# Designing a minibinder against endoribonuclease YbeY

The target is endoribonuclease YbeY from a Dehalococcoidia bacterium, possibly a single domain of the protein. Its site spans a tyrosine-bearing helix, neighbouring strands and a loop rich in acidic residues. All structures and outcomes described here are computed predictions, plausible but unconfirmed by measurement.

Target sequence: MPGYTVGIRFETEPGLLDADGLASLVETVLEAEEAPDGSVVGILFTDDEGIRAYNQQYRGIDAATDVLSFEMGNDEAFAGDDANELGDIVVSLESALRQAQAHSWTLQQEVAHLVVHATLHLCGHDHEESPEAEGAMRAREERYLGPLANVHS

Starting binder, 79 residues: SEEQREIAEKLKEVLKEFDEVIEKGIEDEEKLRELGQKAVEYLPGFGIFARMRAIANLKSLEMVKKVRNFIERVIKNLQ

Predicted complex (target, then binder):
């Protein structure tokens, strides 16, 4: 492995999550996406109240969501300043659990989907600009997640 | 919420210090680092977010100006 660092922290009960498995999955995505050697990704697991606060403070949206990503390069204040920091991912385990139940999945499967999606954003993939970008991102998700990637289409 | 309002008021005081540093052209790295560390005390996610680590390690007046604009956006989001 090219020396990637994935730091995982919890502000809420982790339940049956396999944090090491999620870190390995992120490292796999980073390697396949050719992220710079020594890249660092942080992941924070929180609840709906916590992610709502982050969403309002940094995005101006007073609502809970399932996942947020904070790319270093996506804000002029931080672009080009630190080559090793890709950014951070925040996931609400409350939202993930509800979505997992709706899909008849385990929490681990749902979180894996959210984390791969967010990692691709940190690698510079942005699906909001065009249908082609959205399609390319879905194809990459399918590559890393297999059948799970198609549930949210 | 009252918590978010309190954060915004603290950040406004920090913003005044950023403006003073910019106005006076202060480039002392130790003083800039101390300013960044003060700012991150009031930004949620300190120690977790790469952006907060970058702010905590301010090194130049150019970065101070960019971070000032970031803090102003956070304040606006909290209003």
């Amino acid at each position: 492995m090219p020396g990637y660092t994935v730091g995982i922290r919890f502000e809420t009960e982790p339940g049956l999550l396999d944090a090491d498995g999620l870190a390995s999955l992120v490292e796999t995505v980073l390697e396949a996406e050719e992220a710079p050697d020594g890249s660092v990704v942080g992941i924070l697991f929180t609840d709906d109240e916590g992610i709502r606060a982050y969403n309002q403070q940094y995005r101006g949206i007073d609502a809970a969501t399932d996942v947020l990503s904070f790319e270093m390069g996506n804000d002029e204040a931080f672009a080009g300043d630190d080559a090793n920091e890709l950014g951070d991912i925040v996931v609400s385990l409350e939202s993930a659990l509800r979505q997992a139940q709706a899909h008849s999945w385990t929490l681990q499967q749902e979180v894996a989907h959210l984390v791969v999606h967010a990692t691709l954003h940190l690698c510079g993939h942005d699906h909001e600009e065009s249908p082609e970008a959205e399609g390319a991102m879905r194809a990459r998700e399918e590559r890393y997640l297999g059948p799970l990637a198609n549930v949210h289409s | 919420s009252e918590e978010q309002r309190e954060i915004a008021e603290k950040l406004k005081e920090v913003l005044k210090e950023f403006d003073e540093v910019i106005e006076k052209g202060i480039e002392d790295e130790e003083k800039l680092r101390e300013l960044g560390q003060k700012a991150v005390e009031y930004l949620p996610g300190f120690g977790i977010f790469a952006r907060m680590r970058a702010i905590a390690n301010l090194k130049s007046l150019e970065m101070v100006k960019k971070v000032r604009n970031f803090i102003e956006r956070v304040i606006k989001n909290l209003q």

Each round makes one substitution in the parent, the best binder design so far.

## Round 1: Phe49→Trp

Binder Phe49 sits in a loop and rests against target Tyr54, Phe70, Asp88 and Val90. With tryptophan here, the model predicts impaired binding. Trp49 reaches target Tyr58 but leaves Asp88, suggesting that the larger ring sits differently in this mostly hydrophobic pocket.

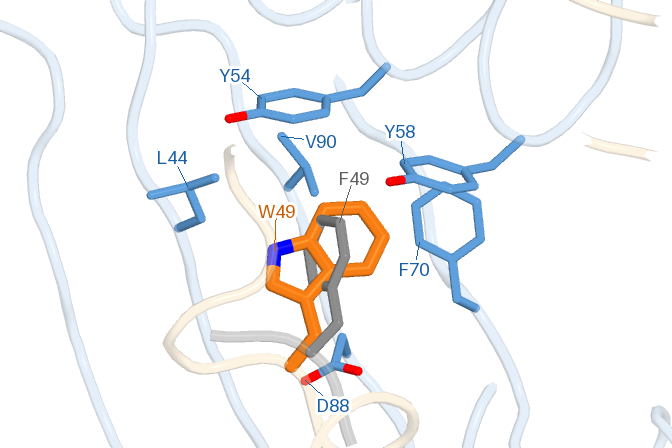
Phe49→Trp, with the old side chain gray, the new one orange, and target residues including Tyr54, Tyr58, Phe70 and Val90 blue. Each close-up shows one of several predicted models, with close polar atoms joined by dashes; the text counts only contacts that most of the models share.

## Round 2: Asn77→Asp

On binder helix 4, Asn77 hydrogen-bonds to the backbone of target Gln57 and lies against Gln57 and Gly60. Predicted affinity with aspartate falls far below the parent's. The variant cannot be placed reliably on the target. Aspartate has asparagine's shape but cannot donate a side-chain hydrogen bond, which may be what the target backbone needs.

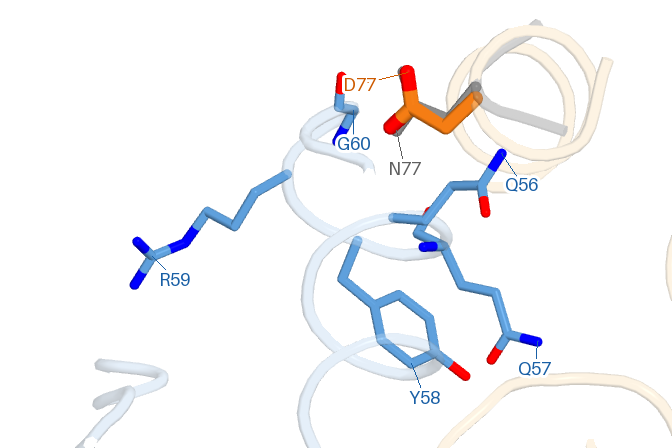
Asn77→Asp, overlaid on the parent's pose beside target Gln56 through Gly60.

## Round 3: Phe49→Asn

A small amide replaces the binder ring lying among target Tyr54, Phe70, Asp88 and Val90. The computed binding outlook is strongly negative. Asn49 only grazes target Asp88, and is probably too short and polar to fill the pocket.

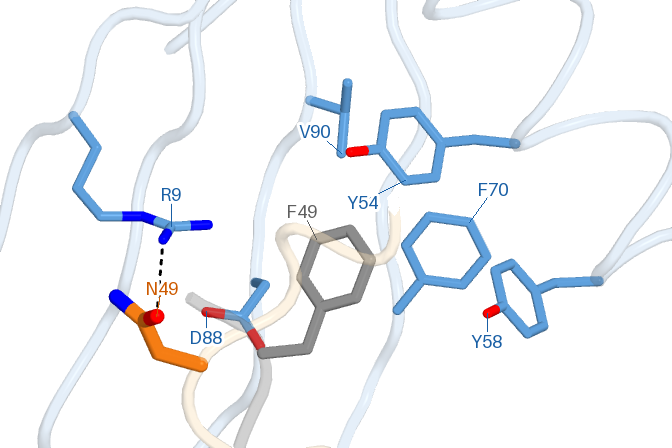
Phe49→Asn with target Tyr54, Phe70, Asp88 and Val90.

## Round 4: Lys66→Arg

Lys66, on binder helix 4, leans on target Ala77. Arginine leaves modelled binding essentially unaltered, and the parent is retained. Arg66 keeps the contact and adds a hydrogen bond to the Ala77 backbone, while binder Met63 loses touch with target Phe78. Either long, positive side chain seems acceptable.

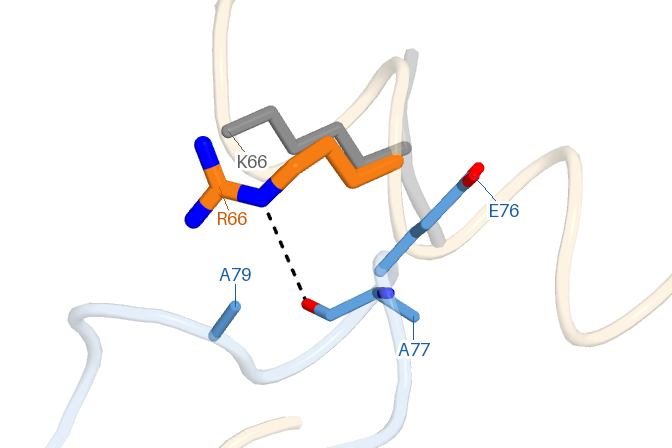
Lys66→Arg near target Glu76, Ala77 and Ala79.

## Round 5: Phe49→Leu

Leucine stands in for the binder's aromatic contact with target Tyr54, Phe70, Asp88 and Val90. Expected affinity declines from the parent. Leu49 touches only Asp88, and binder Met63 separates from target Phe78. Hydrophobicity alone appears insufficient without the reach and flat face of a phenyl ring.

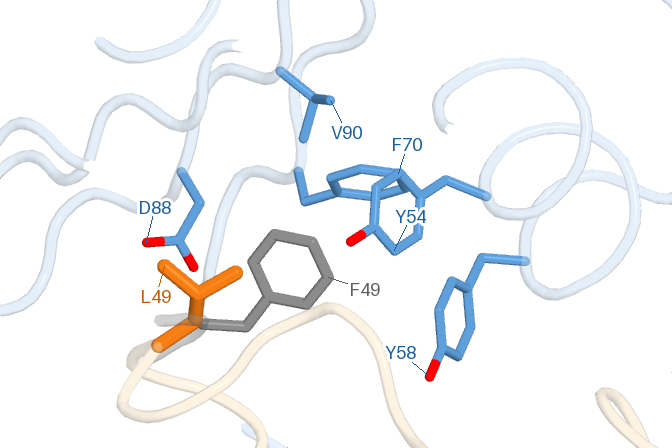
Phe49→Leu among target Tyr54, Tyr58, Phe70, Asp88 and Val90.

## Round 6: Arg53→Ile

Arg53, on binder helix 3, forms a salt bridge with target Glu85. For isoleucine, the predicted binding outlook is much poorer. No dependable pose emerges. A short, uncharged side chain cannot pair with glutamate, so the missing bridge is a likely cause.

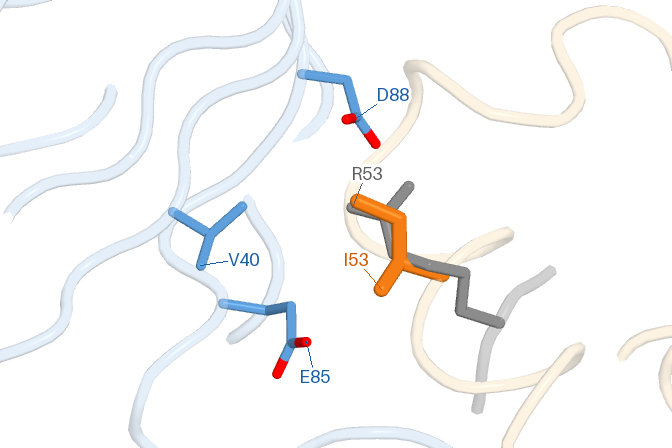
Arg53→Ile with target Val40, Glu85 and Asp88.

## Round 7: Leu43→His

Binder loop residue Leu43 only brushes target Tyr58. The model predicts weaker binding with histidine. His43 hydrogen-bonds to target Gln57, and binder Phe49 gains contact with Tyr58. However, binder Pro44 loses its contact with Gln57 and its backbone hydrogen bond to Tyr58, and binder Ala50 leaves target Met72. Leucine may serve mainly to position the loop.

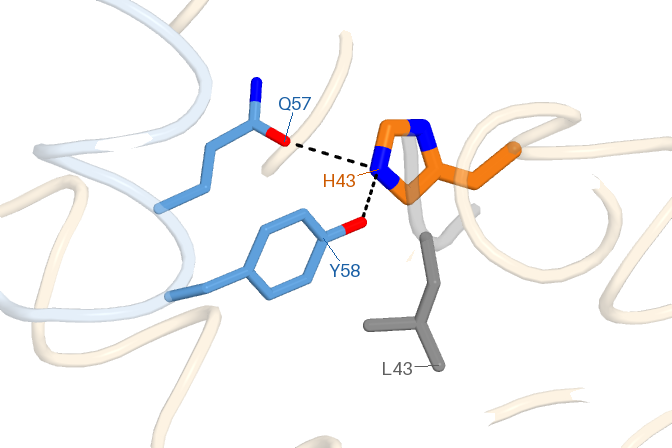
Leu43→His beside target Gln57 and Tyr58.

## Round 8: Met63→Lys

Met63, on binder helix 4, lies against target Phe78 and Asp81. With lysine, predicted affinity improves, and this variant becomes the parent. Lys63 forms a salt bridge with Asp81 and a hydrogen bond to the backbone of target Ala77. Its charged tip probably suits this acidic loop better than neutral methionine does.

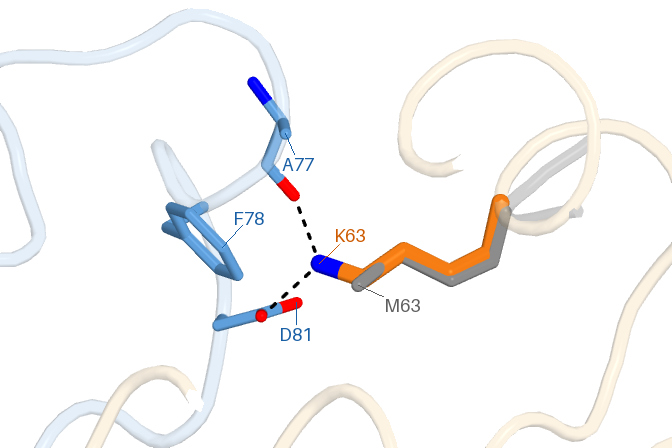
Met63→Lys with target Ala77, Phe78 and Asp81.

## Round 9: Asn77→Lys

In this parent, binder Asn77 bonds to the target's Gln57 backbone, touches Gln57 and Gly60, and hydrogen-bonds through its own backbone to target Gln56. The modelled binding outlook for lysine is negative. Lys77 keeps the Gln56 bond and stretches along target Gln57 through Gly60, but lacks the Gln57 bond. Binder Arg51 also loses its salt bridge to target Asp75, and binder Met52 leaves target Tyr58. Broader contact apparently cannot replace a well-placed amide.

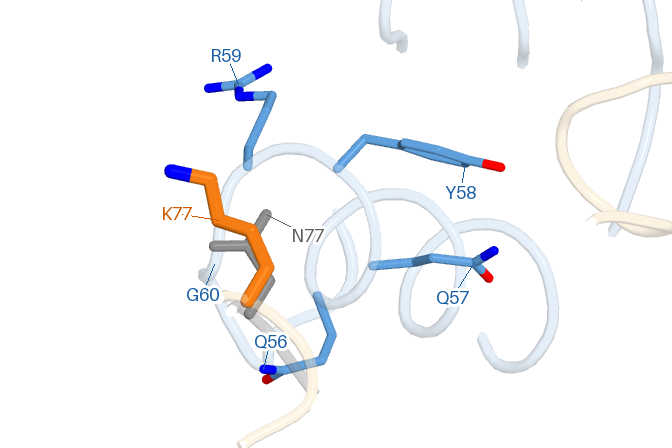
Asn77→Lys alongside target Gln56 through Gly60.

## Round 10: Ala50→Phe

Ala50, on binder helix 3, nestles against target Met72 and Glu85, with its backbone bonded to target Asp88. Phenylalanine is predicted to impair binding. The backbone bond survives, but the ring instead meets target Gly7, Val40, Val41 and Gly42. Among other shifts, binder Arg51 loses its bridge to target Asp75. The ring is probably too bulky for alanine's niche.

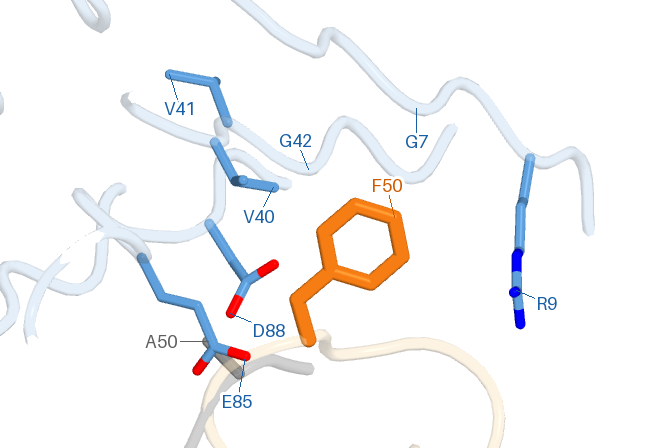
Ala50→Phe with target Gly7, Val40, Val41, Gly42, Glu85 and Asp88.

## Round 11: Arg73→His

From binder helix 4, Arg73 makes a salt bridge to target Asp75. Histidine lowers computed affinity relative to the parent. His73 has no lasting contact with the target, presumably because it is shorter and mostly uncharged.

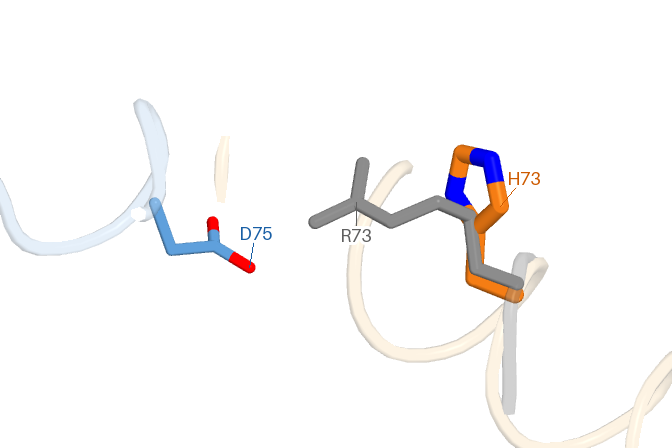
Arg73→His and target Asp75.

## Round 12: Phe70→Tyr

The binder's own Phe70, on helix 4, contacts target Tyr58 and Phe78. The expected binding outlook for tyrosine is neutral, so the parent stays. Tyr70 keeps Phe78 but trades Tyr58 for target Asp75 and Ala77, while binder Arg51 loses its bridge to Asp75. These gains and losses may roughly cancel.

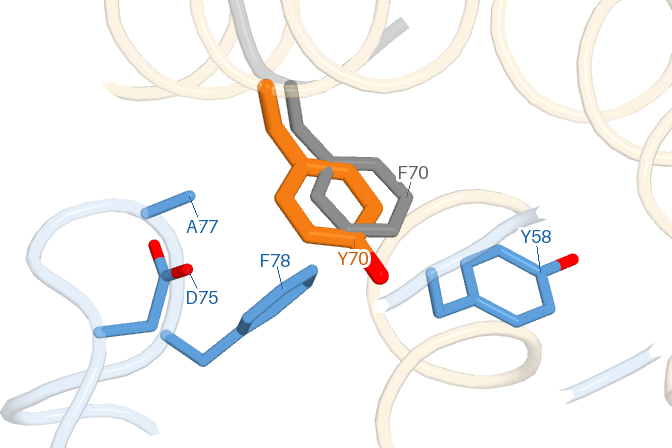
Binder Phe70→Tyr among target Tyr58, Asp75, Ala77 and Phe78.

## Round 13: Asn77→Trp

An indole replaces the binder amide that bonds to the target's Gln57 backbone beside Gly60. The model predicts severely impaired binding. Like lysine, Trp77 keeps the backbone bond to target Gln56 and spreads over Gln57 through Gly60 without the Gln57 bond. Its rigid bulk may compound that loss.

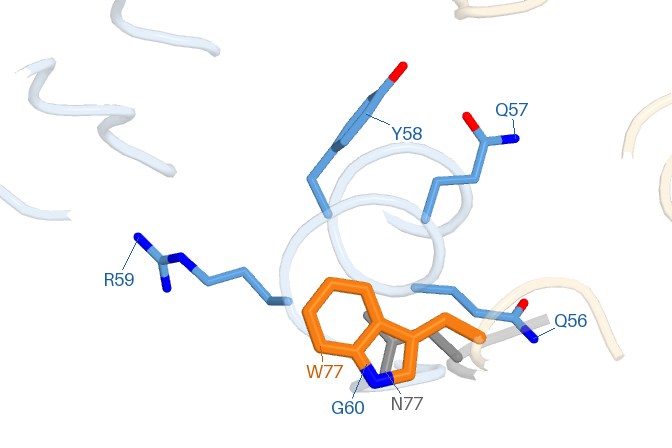
Asn77→Trp with target Gln56 through Gly60.

## Round 14: Pro44→Lys

Binder loop residue Pro44 touches target Tyr54 and Gln57, and its backbone hydrogen-bonds to target Tyr58. Lysine raises predicted affinity above the parent's and is carried forward with Lys63. Lys44 keeps those interactions, adds packing against target Ala53 and Tyr58, and makes a backbone hydrogen bond to Gln57. Replacing proline frees a backbone NH and supplies a longer side chain, either of which may help.

Elsewhere, binder Gln4 and Val74 gain contact with target Gln56 and Gln57 respectively. Binder Phe49 loses a contact with target Leu44, and binder Arg51 loses its bridge to target Asp75, which therefore seems dispensable.

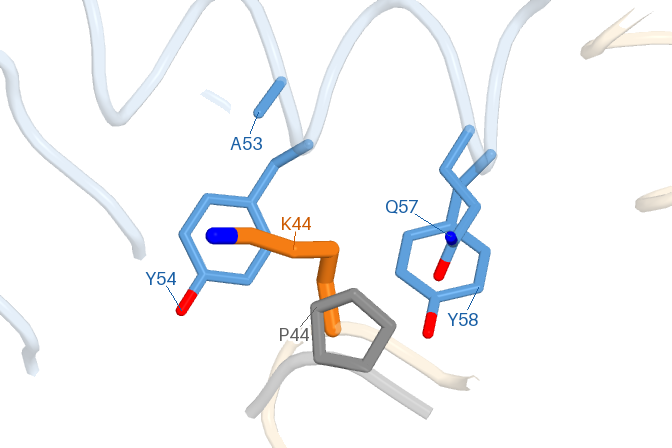
Pro44→Lys beside target Ala53, Tyr54, Gln57 and Tyr58.

## Round 15: Asn77→Ala

Alanine removes the amide from binder Asn77, which engages target Gln56, Gln57 and Gly60. The predicted binding outlook is sharply negative. Ala77 makes no stable contact and the binder shifts, bringing its Phe46 onto target Gln57 and its Ile48 onto target Tyr54 and Asp88. Binder Lys44 loses Tyr54 and its bond to Gln57, and binder Gln4 leaves Gln56. Asparagine thus appears to anchor this edge of the interface.

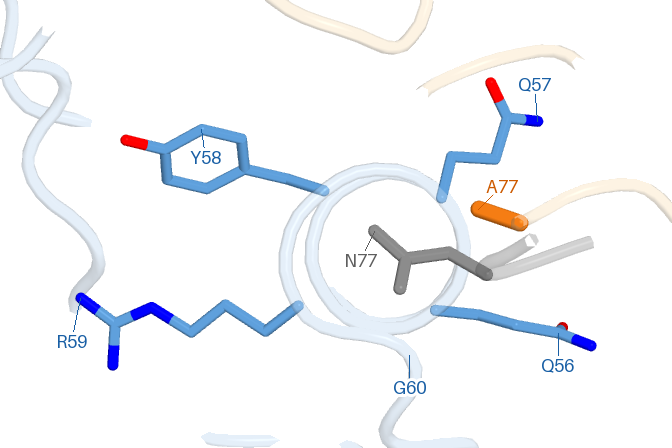
Asn77→Ala near target Gln56 through Gly60.

## Round 16: Leu43→Ala

Binder Leu43 now lightly touches target Gln57 and Tyr58. Modelled binding is far weaker with alanine. Ala43 has no persistent target contact, binder Lys44 stops packing against Gln57, and binder Ile48 picks up target Tyr54. The direct contacts hardly explain so large a drop; as with histidine, the loop may lose support.

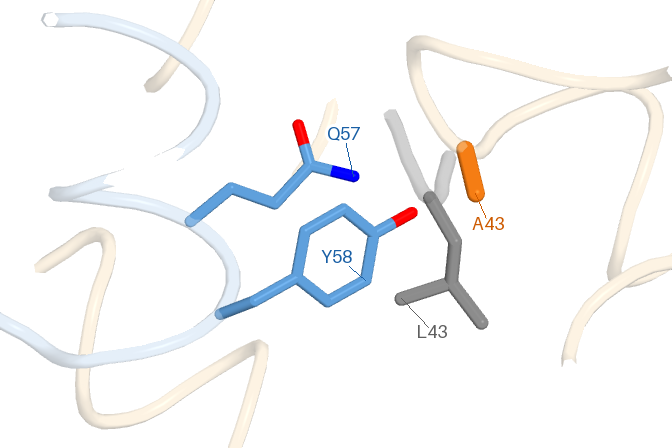
Leu43→Ala with target Gln57 and Tyr58.

## Round 17: Ile55→Ala

Ile55, on binder helix 3, presses against target Phe78. With alanine, expected affinity falls steeply from the parent. Ala55 still touches Phe78, while binder Phe49 leaves target Phe70 and gains target Leu44. A methyl group probably covers Phe78 less fully and may loosen the surrounding packing.

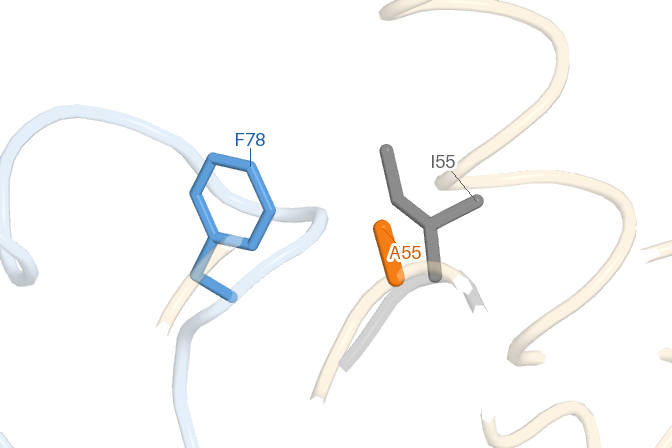
Ile55→Ala and target Phe78.

## Final design: Pro44→Lys/Met63→Lys

The best design carries Pro44→Lys/Met63→Lys. Its predicted binding is far better than the starting design's, and its interface is modelled with confidence.

Final sequence: SEEQREIAEKLKEVLKEFDEVIEKGIEDEEKLRELGQKAVEYLKGFGIFARMRAIANLKSLEKVKKVRNFIERVIKNLQ

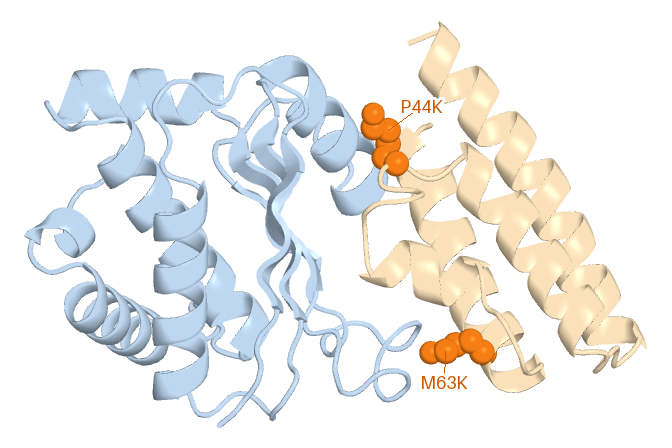
The whole final complex, with the target pale blue, the binder pale orange and the Pro44→Lys/Met63→Lys side chains as orange spheres.

## What YbeY wants from a binder

The predictions favor a closely fitted hydrophobic centre on the binder: phenylalanine at 49 against target Tyr54, Phe70 and Val90, a small residue at 50, and isoleucine's bulk at 55 against target Phe78. Around it, they favor long, positive side chains, with binder Arg53, Lys63 and Arg73 pairing with target Glu85, Asp81 and Asp75 respectively. Along the target helix, the preferred binder residues are lysine at 44, asparagine at 77 for its hydrogen bonding, and leucine at 43, probably as loop support.

Arginine at binder position 66 and tyrosine at 70 are tolerated without predicted gain. The predictions argue against resizing Phe49, enlarging Ala50, trimming Ile55, removing the charge at 53 or 73, and replacing Leu43 or Asn77, even with a residue that touches more of the target.